The target is a helix-turn-helix transcriptional regulator from the bacterial family Comamonadaceae, possibly one domain of a longer protein. The site of interest spans a loop near its N-terminus, a helix and the turn that follows it. The binder is an antibody Fv, made of heavy-chain and light-chain variable domains.

Target sequence: MSIRVTIKTPDRPEGPKRAQDSGTFGQMVRKERIALGKTQDDLAHAVGTRRQTIADLERGKNVGSHIVFATLGALGKLVEITDARPDAESMRKMLAGLDNG

Starting design: VH: EVQLLESGGGLVQPGGSLRLSCAASGFTISLEDMSWVRQAPGKGLELVSDIAPKFYGSATYYSDSVKDRFTISRDDSKNTLYLQMNSLRAEDTAVYYCTVPPDISEDYWGQGTLVTVSS VL: DIQLTQSPSSLSASVGDRVTITCRASQSVKRRDANWLHWYQQKPGKAPKLLIYRASSLQSGVPSRFSGSGSGTDFTLTISSLQPEDFATYYCQHNWGGDMTFGGGTKVEIK

Co-folded model of the target and the binder:
Amino acid sequence: MSIRVTIKTPDRPEGPKRAQDSGTFGQMVRKERIALGKTQDDLAHAVGTRRQTIADLERGKNVGSHIVFATLGALGKLVEITDARPDAESMRKMLAGLDNG
Amino acid sequence: EVQLLESGGGLVQPGGSLRLSCAASGFTISLEDMSWVRQAPGKGLELVSDIAPKFYGSATYYSDSVKDRFTISRDDSKNTLYLQMNSLRAEDTAVYYCTVPPDISEDYWGQGTLVTVSS
Amino acid sequence: DIQLTQSPSSLSASVGDRVTITCRASQSVKRRDANWLHWYQQKPGKAPKLLIYRASSLQSGVPSRFSGSGSGTDFTLTISSLQPEDFATYYCQHNWGGDMTFGGGTKVEIK
């Protein structure tokens, strides 16, 4: 059960919910890490890597895909492959295909 | 080494204007919420304004005491934060700090720049 | 908006004393497993210096006589054995999602 919080900028956008580039993805990772109250060191230890690797990931720099998946796992997140053009029907078809695998 | 360096303070008459700059080095401000915090002589710390990263739409906040007179902005390509202060009043006299709120275990503060509004 | 109320506003203590400063938030500052409440020390003419982050974590380079405790709305900064260099004003601070709020400060004077 989360506690509701009133922020000073109540109309602040939450940021993108989907990423099509490493910069946006990295900032989404940073957002999730901060929401868990974890430092980059905390996340790096959970992933089994160095703090700098987490920092690079959050900045959208080149990191190995193993690091990406391990980091998402440590954050309780996963990757879903979907159509880049937001279309609910196309999205449902992509999700249905992924779930059949 | 991380540094925030404020500049642009000085003595100004009531009704005047100043533009404060905060140059960051040793880190990239593009990921950070950036804030201006002020401290009047002998008083506590007061949030003046903040601005979110582009990821959050660069949303801004202004305290009621400065709303419509001050404008915060950021230039991520120059790694610099700004505060445009118009219609200055005596009660705006303070040391103005540029700061980044803690990302858990890290925070950054400049040394401050003094703004004095006096006849 | 979250308001932070510090108590006391000032105090005088002797070297070696245990000093306790409290900070009360108008709403919980806990998000998941972390309390987004920090403690700063400020000496005259200097920028604030972070002492304690996330309520109870000691910042690198800060003496172990400083400690923080509390959760949700009620927080405490403790100096276990006051030293002459601890003369300063102490602030609690909250930040989350671009939100930032300071307590009114507690001035600690050495007798």

Residues are numbered sequentially along each chain, not by an antibody numbering scheme. All structures and binding outcomes here are computed predictions, and none comes from an assay.

In the starting model, heavy-chain Asp33 forms a salt bridge with target Arg12, heavy-chain Glu32 and Asp103 pair with target Arg30, and heavy-chain Glu106 pairs with target Arg51. Heavy-chain Phe55 and Tyr56 lie against the target's loop, with Phe55 also reaching the helix. Each round alters the baseline, meaning the best design so far, and is compared with it.

## Round 1: Changes in both chains

The changes are heavy-chain tyrosine 56 to phenylalanine and proline 102 to leucine, with light-chain arginine 31 to histidine and tryptophan 36 to phenylalanine. Set against the baseline, this variant is predicted to be a stronger binder.

Heavy-chain Phe56, in CDR-H2, keeps the tyrosine's contacts with target Arg12 and Glu14 and adds Lys31. In CDR-H3, Leu102 makes a backbone hydrogen bond to target Arg30, where proline had no steady contact. Light-chain His31 grazes target Ile7 and Ala35, while Phe36 rests on target Ala35 and Gly37 instead of Ile34.

The pose also shifts. Heavy-chain Asp103 gives up target Arg30 and gains contact with Thr39 and the backbone of Gln40, and heavy-chain Leu31 loosens from target Gln27. No single change can take the credit, and all four enter the baseline.

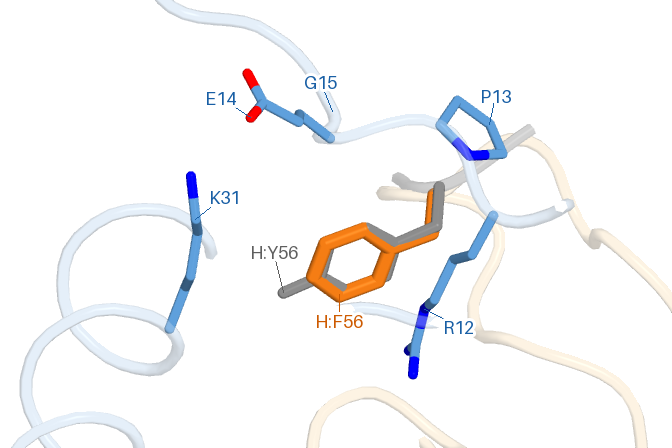
Heavy-chain tyrosine 56 (old side chain, gray) to phenylalanine (new, orange), with target Arg12, Glu14 and Lys31 among the residues in blue. Dashes in these pictures mark polar contacts in a single prediction; the text counts only contacts that most of the models share.

## Round 2: Heavy-chain position 104

Heavy-chain isoleucine 104 to tyrosine gives a variant predicted to engage the target much less strongly than the baseline does. Ile104, in CDR-H3, sits against target Gly37 and Lys38, and the variant has no reliable pose. A compact side chain can nestle against this turn, whereas a long ring probably does not fit. Ile104 stays.

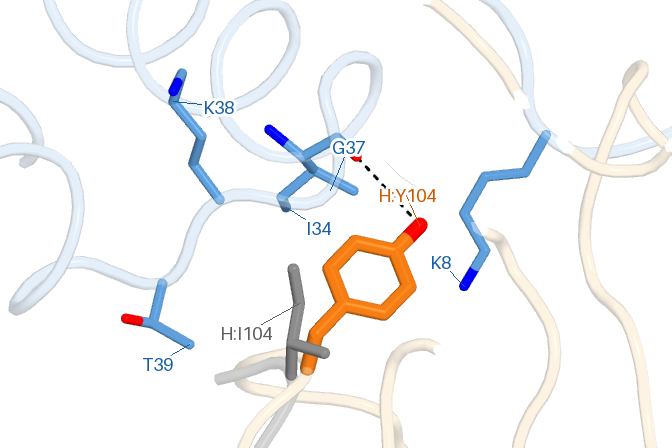
Heavy-chain isoleucine 104 to tyrosine, near target Gly37, Lys38 and Thr39.

## Round 3: CDR-H2, CDR-H3 and CDR-L3

This round combines heavy-chain phenylalanine 56 to alanine and aspartate 103 to serine with light-chain glycine 98 to serine and aspartate 99 to serine. Predicted binding is severely impaired.

The complex cannot be modelled with confidence. Alanine removes the ring that covers target Arg12, Glu14 and Lys31, and Ser103 cannot keep the aspartate's salt bridge, now made with target Arg33. Light-chain Gly98 only brushes the target and Asp99 has no steady contact, so the heavy-chain changes are the likelier causes. None is kept.

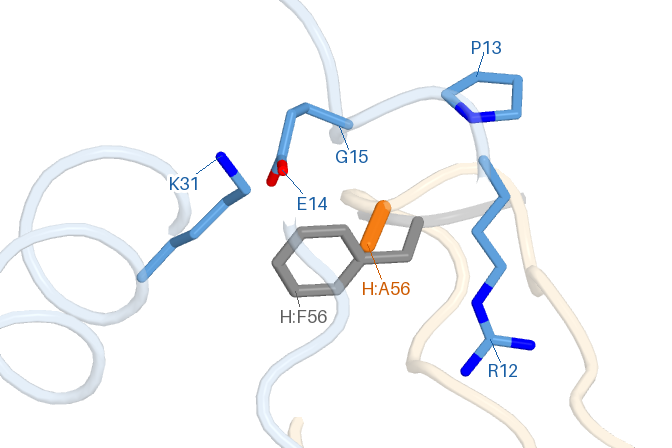
Heavy-chain phenylalanine 56 to alanine, beside target Arg12, Glu14 and Lys31.

## Round 4: Light-chain position 96

Light-chain tryptophan 96 to threonine yields a predicted binder roughly equivalent to the baseline. The tryptophan, in CDR-L3, lies against target Ile7 and Ala35, while threonine makes no lasting contact. That packing apparently contributes little, despite the size of the ring. With nothing gained, Trp96 remains.

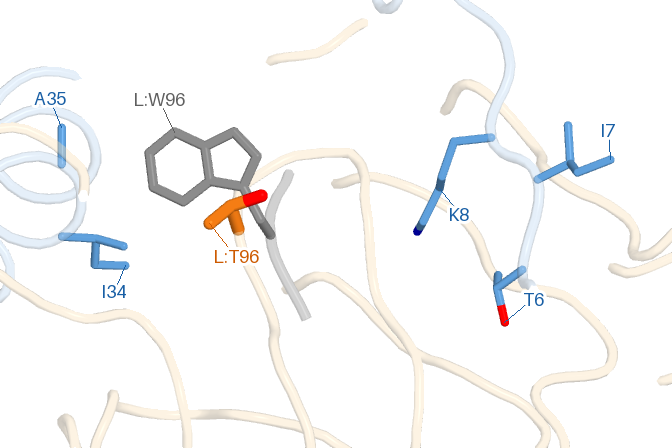
Light-chain tryptophan 96 to threonine, near target Ile7 and Ala35.

## Round 5: Heavy-chain position 56

With heavy-chain phenylalanine 56 to isoleucine, the binder is expected to engage the target less strongly than the baseline does. Isoleucine contacts target Gly15 in place of Arg12, Glu14 and Lys31. The pose shifts, so that heavy-chain Phe55 loses target Met28 and light-chain Tyr53 meets target Thr39.

Hydrophobicity alone seems insufficient here. A flat ring, whether tyrosine or phenylalanine, probably lies along these long charged side chains better than a branched group can. Phe56 is retained.

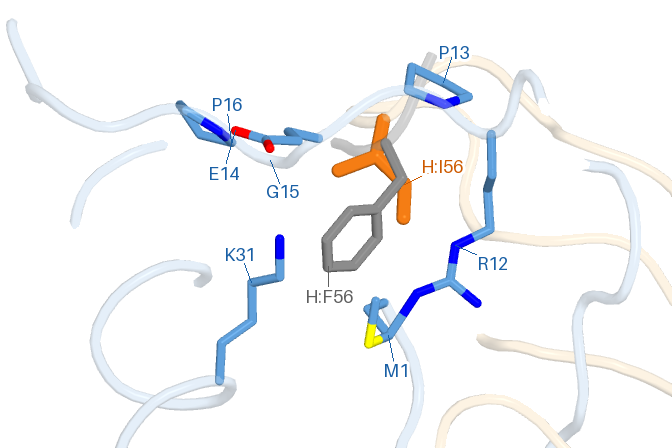
Heavy-chain phenylalanine 56 to isoleucine, with target Arg12, Glu14, Gly15 and Lys31.

## Round 6: Light-chain position 30

Light-chain lysine 30 to tyrosine impairs predicted binding. Lys30, in CDR-L1, has no steady contact with the target, yet the variant's pose is uncertain. The contacts do not explain this result, and the lysine stays.

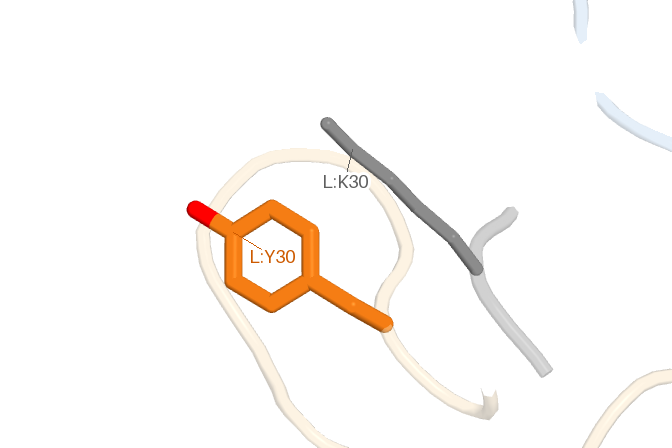
Light-chain lysine 30 to tyrosine, with no target residue close enough to be drawn.

## Round 7: The heavy-chain loops

The heavy-chain changes are leucine 31 to glutamate, aspartate 33 to glutamine, phenylalanine 55 to histidine and isoleucine 104 to threonine. Set against the baseline, the variant is predicted to be a far weaker binder.

No dependable pose emerges. Leu31 has only glancing contact with the target, but the other positions are well engaged. Gln33 lacks the charge that pairs with target Arg12. His55 puts a smaller, more polar ring where phenylalanine meets target Gly15, Pro16, Gln27 and Met28, and Thr104 offers less nonpolar surface to the turn. Any of these could contribute, and all are discarded.

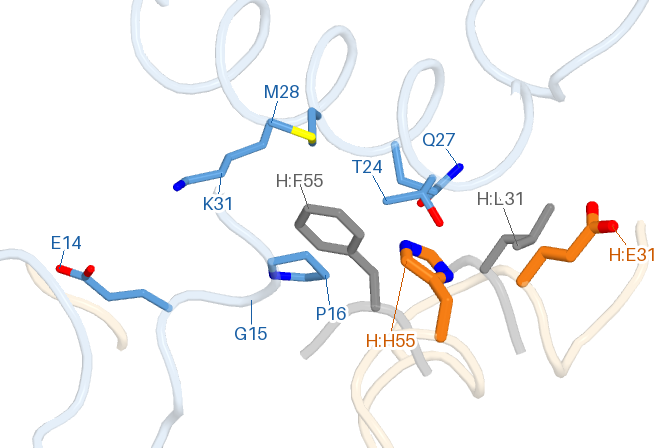
Heavy-chain phenylalanine 55 to histidine and leucine 31 to glutamate, laid onto the baseline pose near target Pro16, Gln27 and Met28.

## Round 8: CDR-H1, CDR-H3 and CDR-L1

Heavy-chain leucine 31 to glycine, leucine 102 to phenylalanine and aspartate 103 to glutamate accompany light-chain arginine 32 to lysine. In the prediction, this variant engages the target far less strongly than the baseline does.

Again the pose is unresolved. In the baseline, heavy-chain Leu102 and Asp103 hold CDR-H3 against target Arg30, Arg33 and Gln40, and light-chain Arg32 pairs with target Glu32. Enlarging neighboring CDR-H3 residues may disturb the loop's fit, but the effects cannot be separated. The baseline stands.

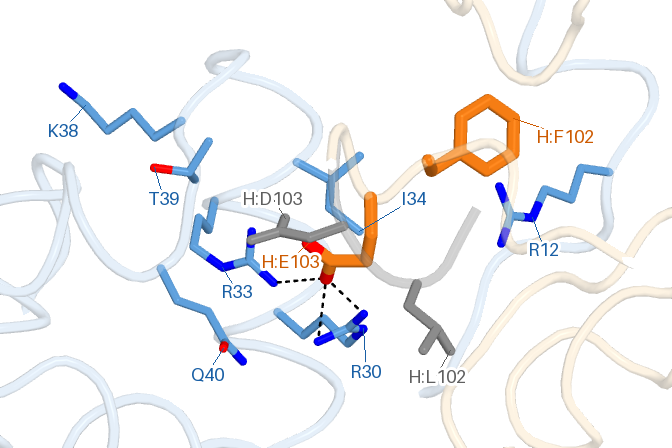
Heavy-chain aspartate 103 to glutamate and leucine 102 to phenylalanine, near target Arg30, Arg33, Thr39 and Gln40.

## Round 9: Polar substitutions in both chains

The changes are heavy-chain aspartate 33 to glutamine and aspartate 103 to serine, with light-chain lysine 30 to glutamate and histidine 31 to glutamine. Computed binding is greatly impaired.

The variant has no convincing pose. Its light-chain changes affect residues with little or no target contact, while its heavy-chain changes remove the partners of target Arg12 and Arg33. Losing those salt bridges is a plausible cause, though round 6 shows that an uninvolved residue can matter too. Nothing is carried forward.

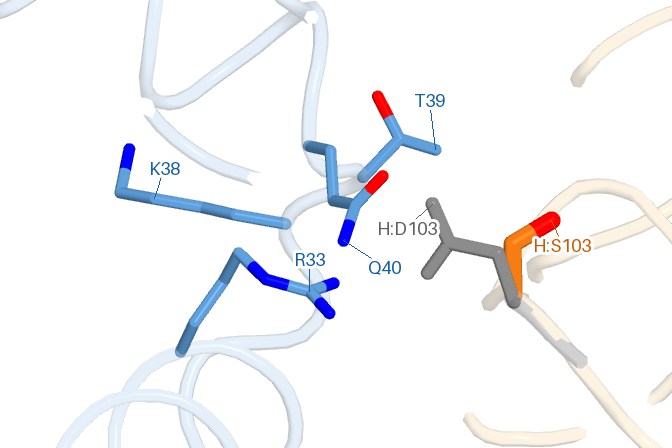
Heavy-chain aspartate 103 to serine, laid onto the baseline pose beside target Arg33, Thr39 and Gln40.

## Round 10: Heavy-chain position 103

Heavy-chain aspartate 103 to glutamate, made alone, gives a much weaker predicted binder than the baseline. Asp103 pairs with target Arg33, rests on Thr39 and hydrogen bonds to the backbone of Gln40, but the glutamate variant cannot be placed reliably.

The charge is the same, so geometry is the likely explanation: an extra methylene would move the carboxylate out of register with its partners. This change may be enough to account for round 8. Asp103 stays.

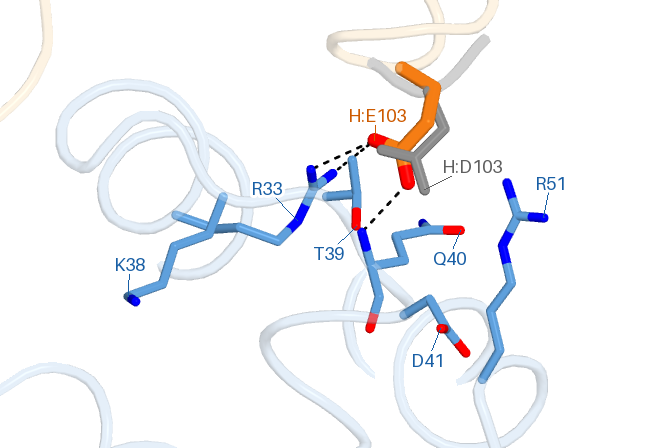
Heavy-chain aspartate 103 to glutamate, among target Arg33, Thr39, Gln40 and Arg51.

## Round 11: Three heavy-chain positions and CDR-L1

Heavy-chain aspartate 33 to asparagine, alanine 52 to tryptophan and aspartate 103 to leucine are combined with light-chain arginine 32 to lysine. The variant is modelled as engaging the target less strongly than the baseline does.

Its pose is in doubt. Asn33 and Leu103 cannot form salt bridges with target Arg12 and Arg33, and Trp52 adds bulk where alanine just reaches target Arg12. The result fits a need for these acids without isolating either. The changes are dropped.

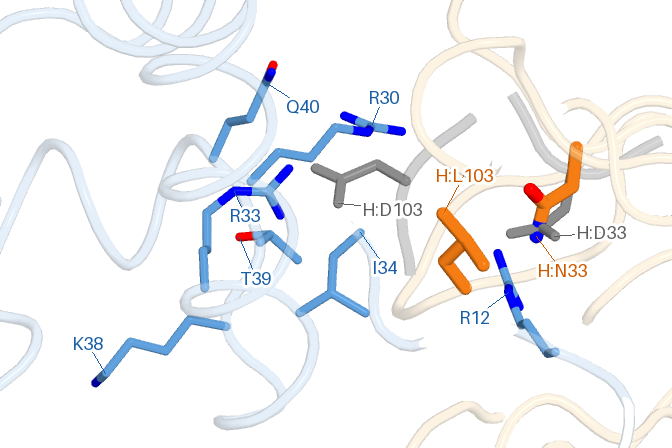
Heavy-chain aspartate 103 to leucine and aspartate 33 to asparagine, laid onto the baseline pose near target Arg12, Arg33 and Gln40.

## Round 12: Heavy-chain position 50

Heavy-chain aspartate 50 to serine greatly improves predicted binding. Neither residue at this CDR-H2 position makes steady contact with the target, although the pose shifts, so direct contacts do not explain the gain. One possibility is that a small neutral side chain relieves an awkwardly placed charge and lets the loops settle differently. Ser50 joins the baseline.

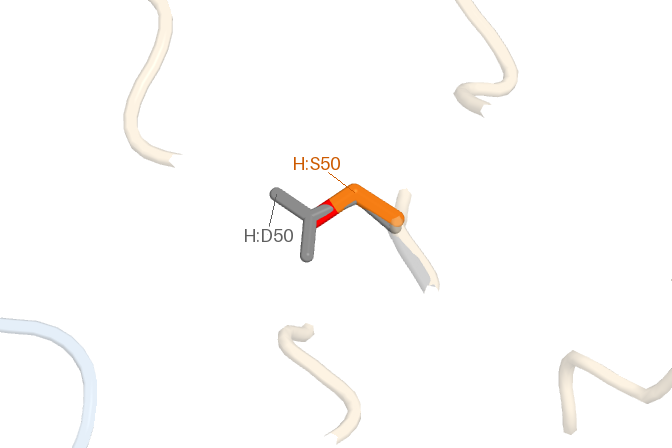
Heavy-chain aspartate 50 to serine, with no target residue near enough to appear.

## Round 13: Heavy-chain position 105

Heavy-chain serine 105 to aspartate gives a stronger predicted binder than the baseline. The serine, in CDR-H3, only skims target Thr39. Aspartate sits against that residue and forms a salt bridge with target Arg51, which heavy-chain Asp103 now reaches as well. The added negative charge appears to complement this basic patch, and Asp105 is carried forward.

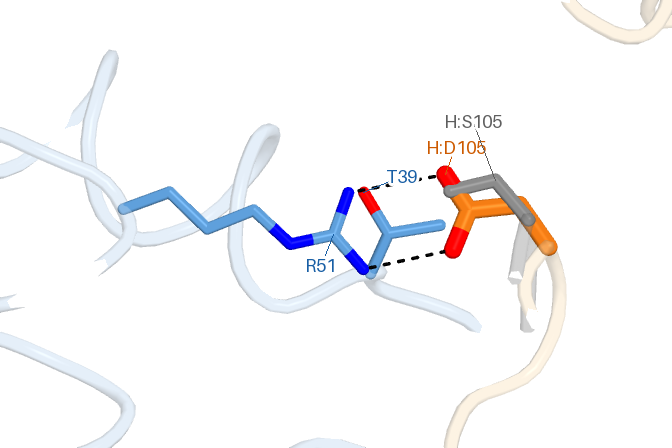
Heavy-chain serine 105 to aspartate, beside target Thr39 and Arg51.

## Round 14: Serine at light-chain position 32

With light-chain arginine 32 to serine, the binder is predicted to engage the target about as strongly as the baseline does. Arg32, in CDR-L1, pairs with target Glu32 and lies against Leu36. Serine loses the salt bridge but keeps the Leu36 contact and hydrogen bonds to the backbone of target Ala35. Either the new bond compensates or the salt bridge is worth little. Arg32 remains.

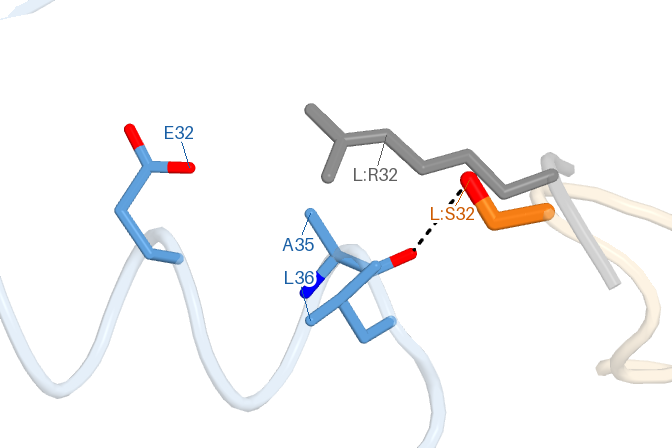
Light-chain arginine 32 to serine, near target Glu32, Ala35 and Leu36.

## Round 15: Lysine at light-chain position 32

Light-chain arginine 32 to lysine leaves predicted binding essentially unchanged. Lysine keeps the positive charge but makes no salt bridge, and only brushes target Ala35 and Leu36. This suggests that the pairing with target Glu32 is dispensable, and that the lysine was not the main problem in rounds 8 and 11. The baseline is kept.

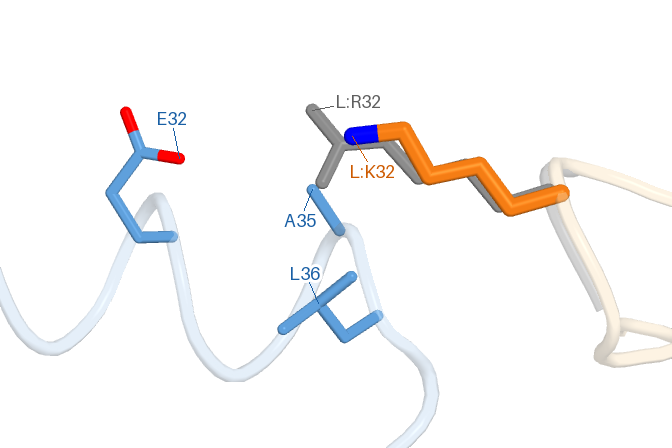
Light-chain arginine 32 to lysine, with target Glu32, Ala35 and Leu36.

## Round 16: Tryptophan at light-chain position 32

Light-chain arginine 32 to tryptophan produces a weaker predicted binder than the baseline. Tryptophan still contacts target Leu36, but the salt bridge goes, as does the backbone hydrogen bond from light-chain Gly97 to target Arg12. Since serine and lysine also forgo the salt bridge, the more likely cost is a bulky ring disturbing the light chain's fit. Arg32 is retained.

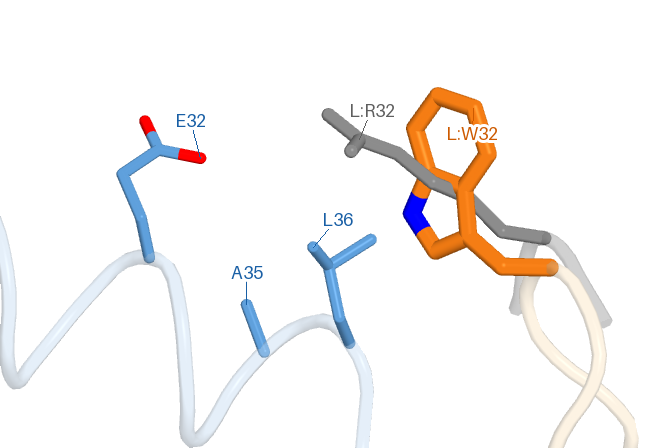
Light-chain arginine 32 to tryptophan, beside target Glu32, Ala35 and Leu36.

## The resulting design

The best design is that of round 13. It carries heavy-chain Ser50, Phe56, Leu102 and Asp105 with light-chain His31 and Phe36. Its interface is modelled with confidence, and it is predicted to bind far more strongly than the starting design.

Final design: VH: EVQLLESGGGLVQPGGSLRLSCAASGFTISLEDMSWVRQAPGKGLELVSSIAPKFFGSATYYSDSVKDRFTISRDDSKNTLYLQMNSLRAEDTAVYYCTVPLDIDEDYWGQGTLVTVSS VL: DIQLTQSPSSLSASVGDRVTITCRASQSVKHRDANFLHWYQQKPGKAPKLLIYRASSLQSGVPSRFSGSGSGTDFTLTISSLQPEDFATYYCQHNWGGDMTFGGGTKVEIK

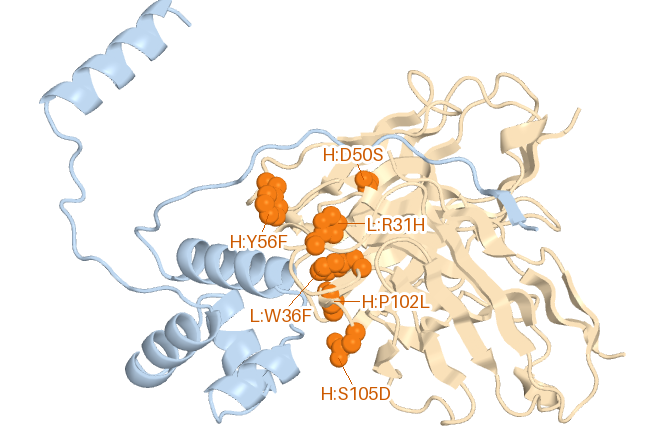
The whole final complex, with the target in pale blue, the binder in pale orange and side chains that differ from the start as orange spheres.

## What this target wants from a binder

The predictions favor acidic side chains placed precisely against the target's arginines. Heavy-chain Asp103 meets target Arg33 and Arg51 and cannot be replaced even by glutamate, while Asp105 adds to the pairing with Arg51. Heavy-chain Glu32, Asp33 and Glu106 pair with target Arg30, Arg12 and Arg51 respectively, although none is tested alone. Acid is not welcome everywhere: heavy-chain position 50, which makes no steady contact, is much better as serine.

They also favor an aromatic ring at heavy-chain position 56, against target Arg12, Glu14 and Lys31, and the compact Ile104 against the turn at target Gly37 and Lys38. Heavy-chain Phe55 spans the target's loop and helix, though its own contribution is not isolated. The light chain is more forgiving, accepting threonine at position 96 and serine or lysine at position 32.

The models argue against lengthening or neutralizing heavy-chain Asp103, replacing the ring at heavy-chain position 56 with an aliphatic group, and placing large aromatic residues at heavy-chain position 104 or light-chain positions 30 and 32.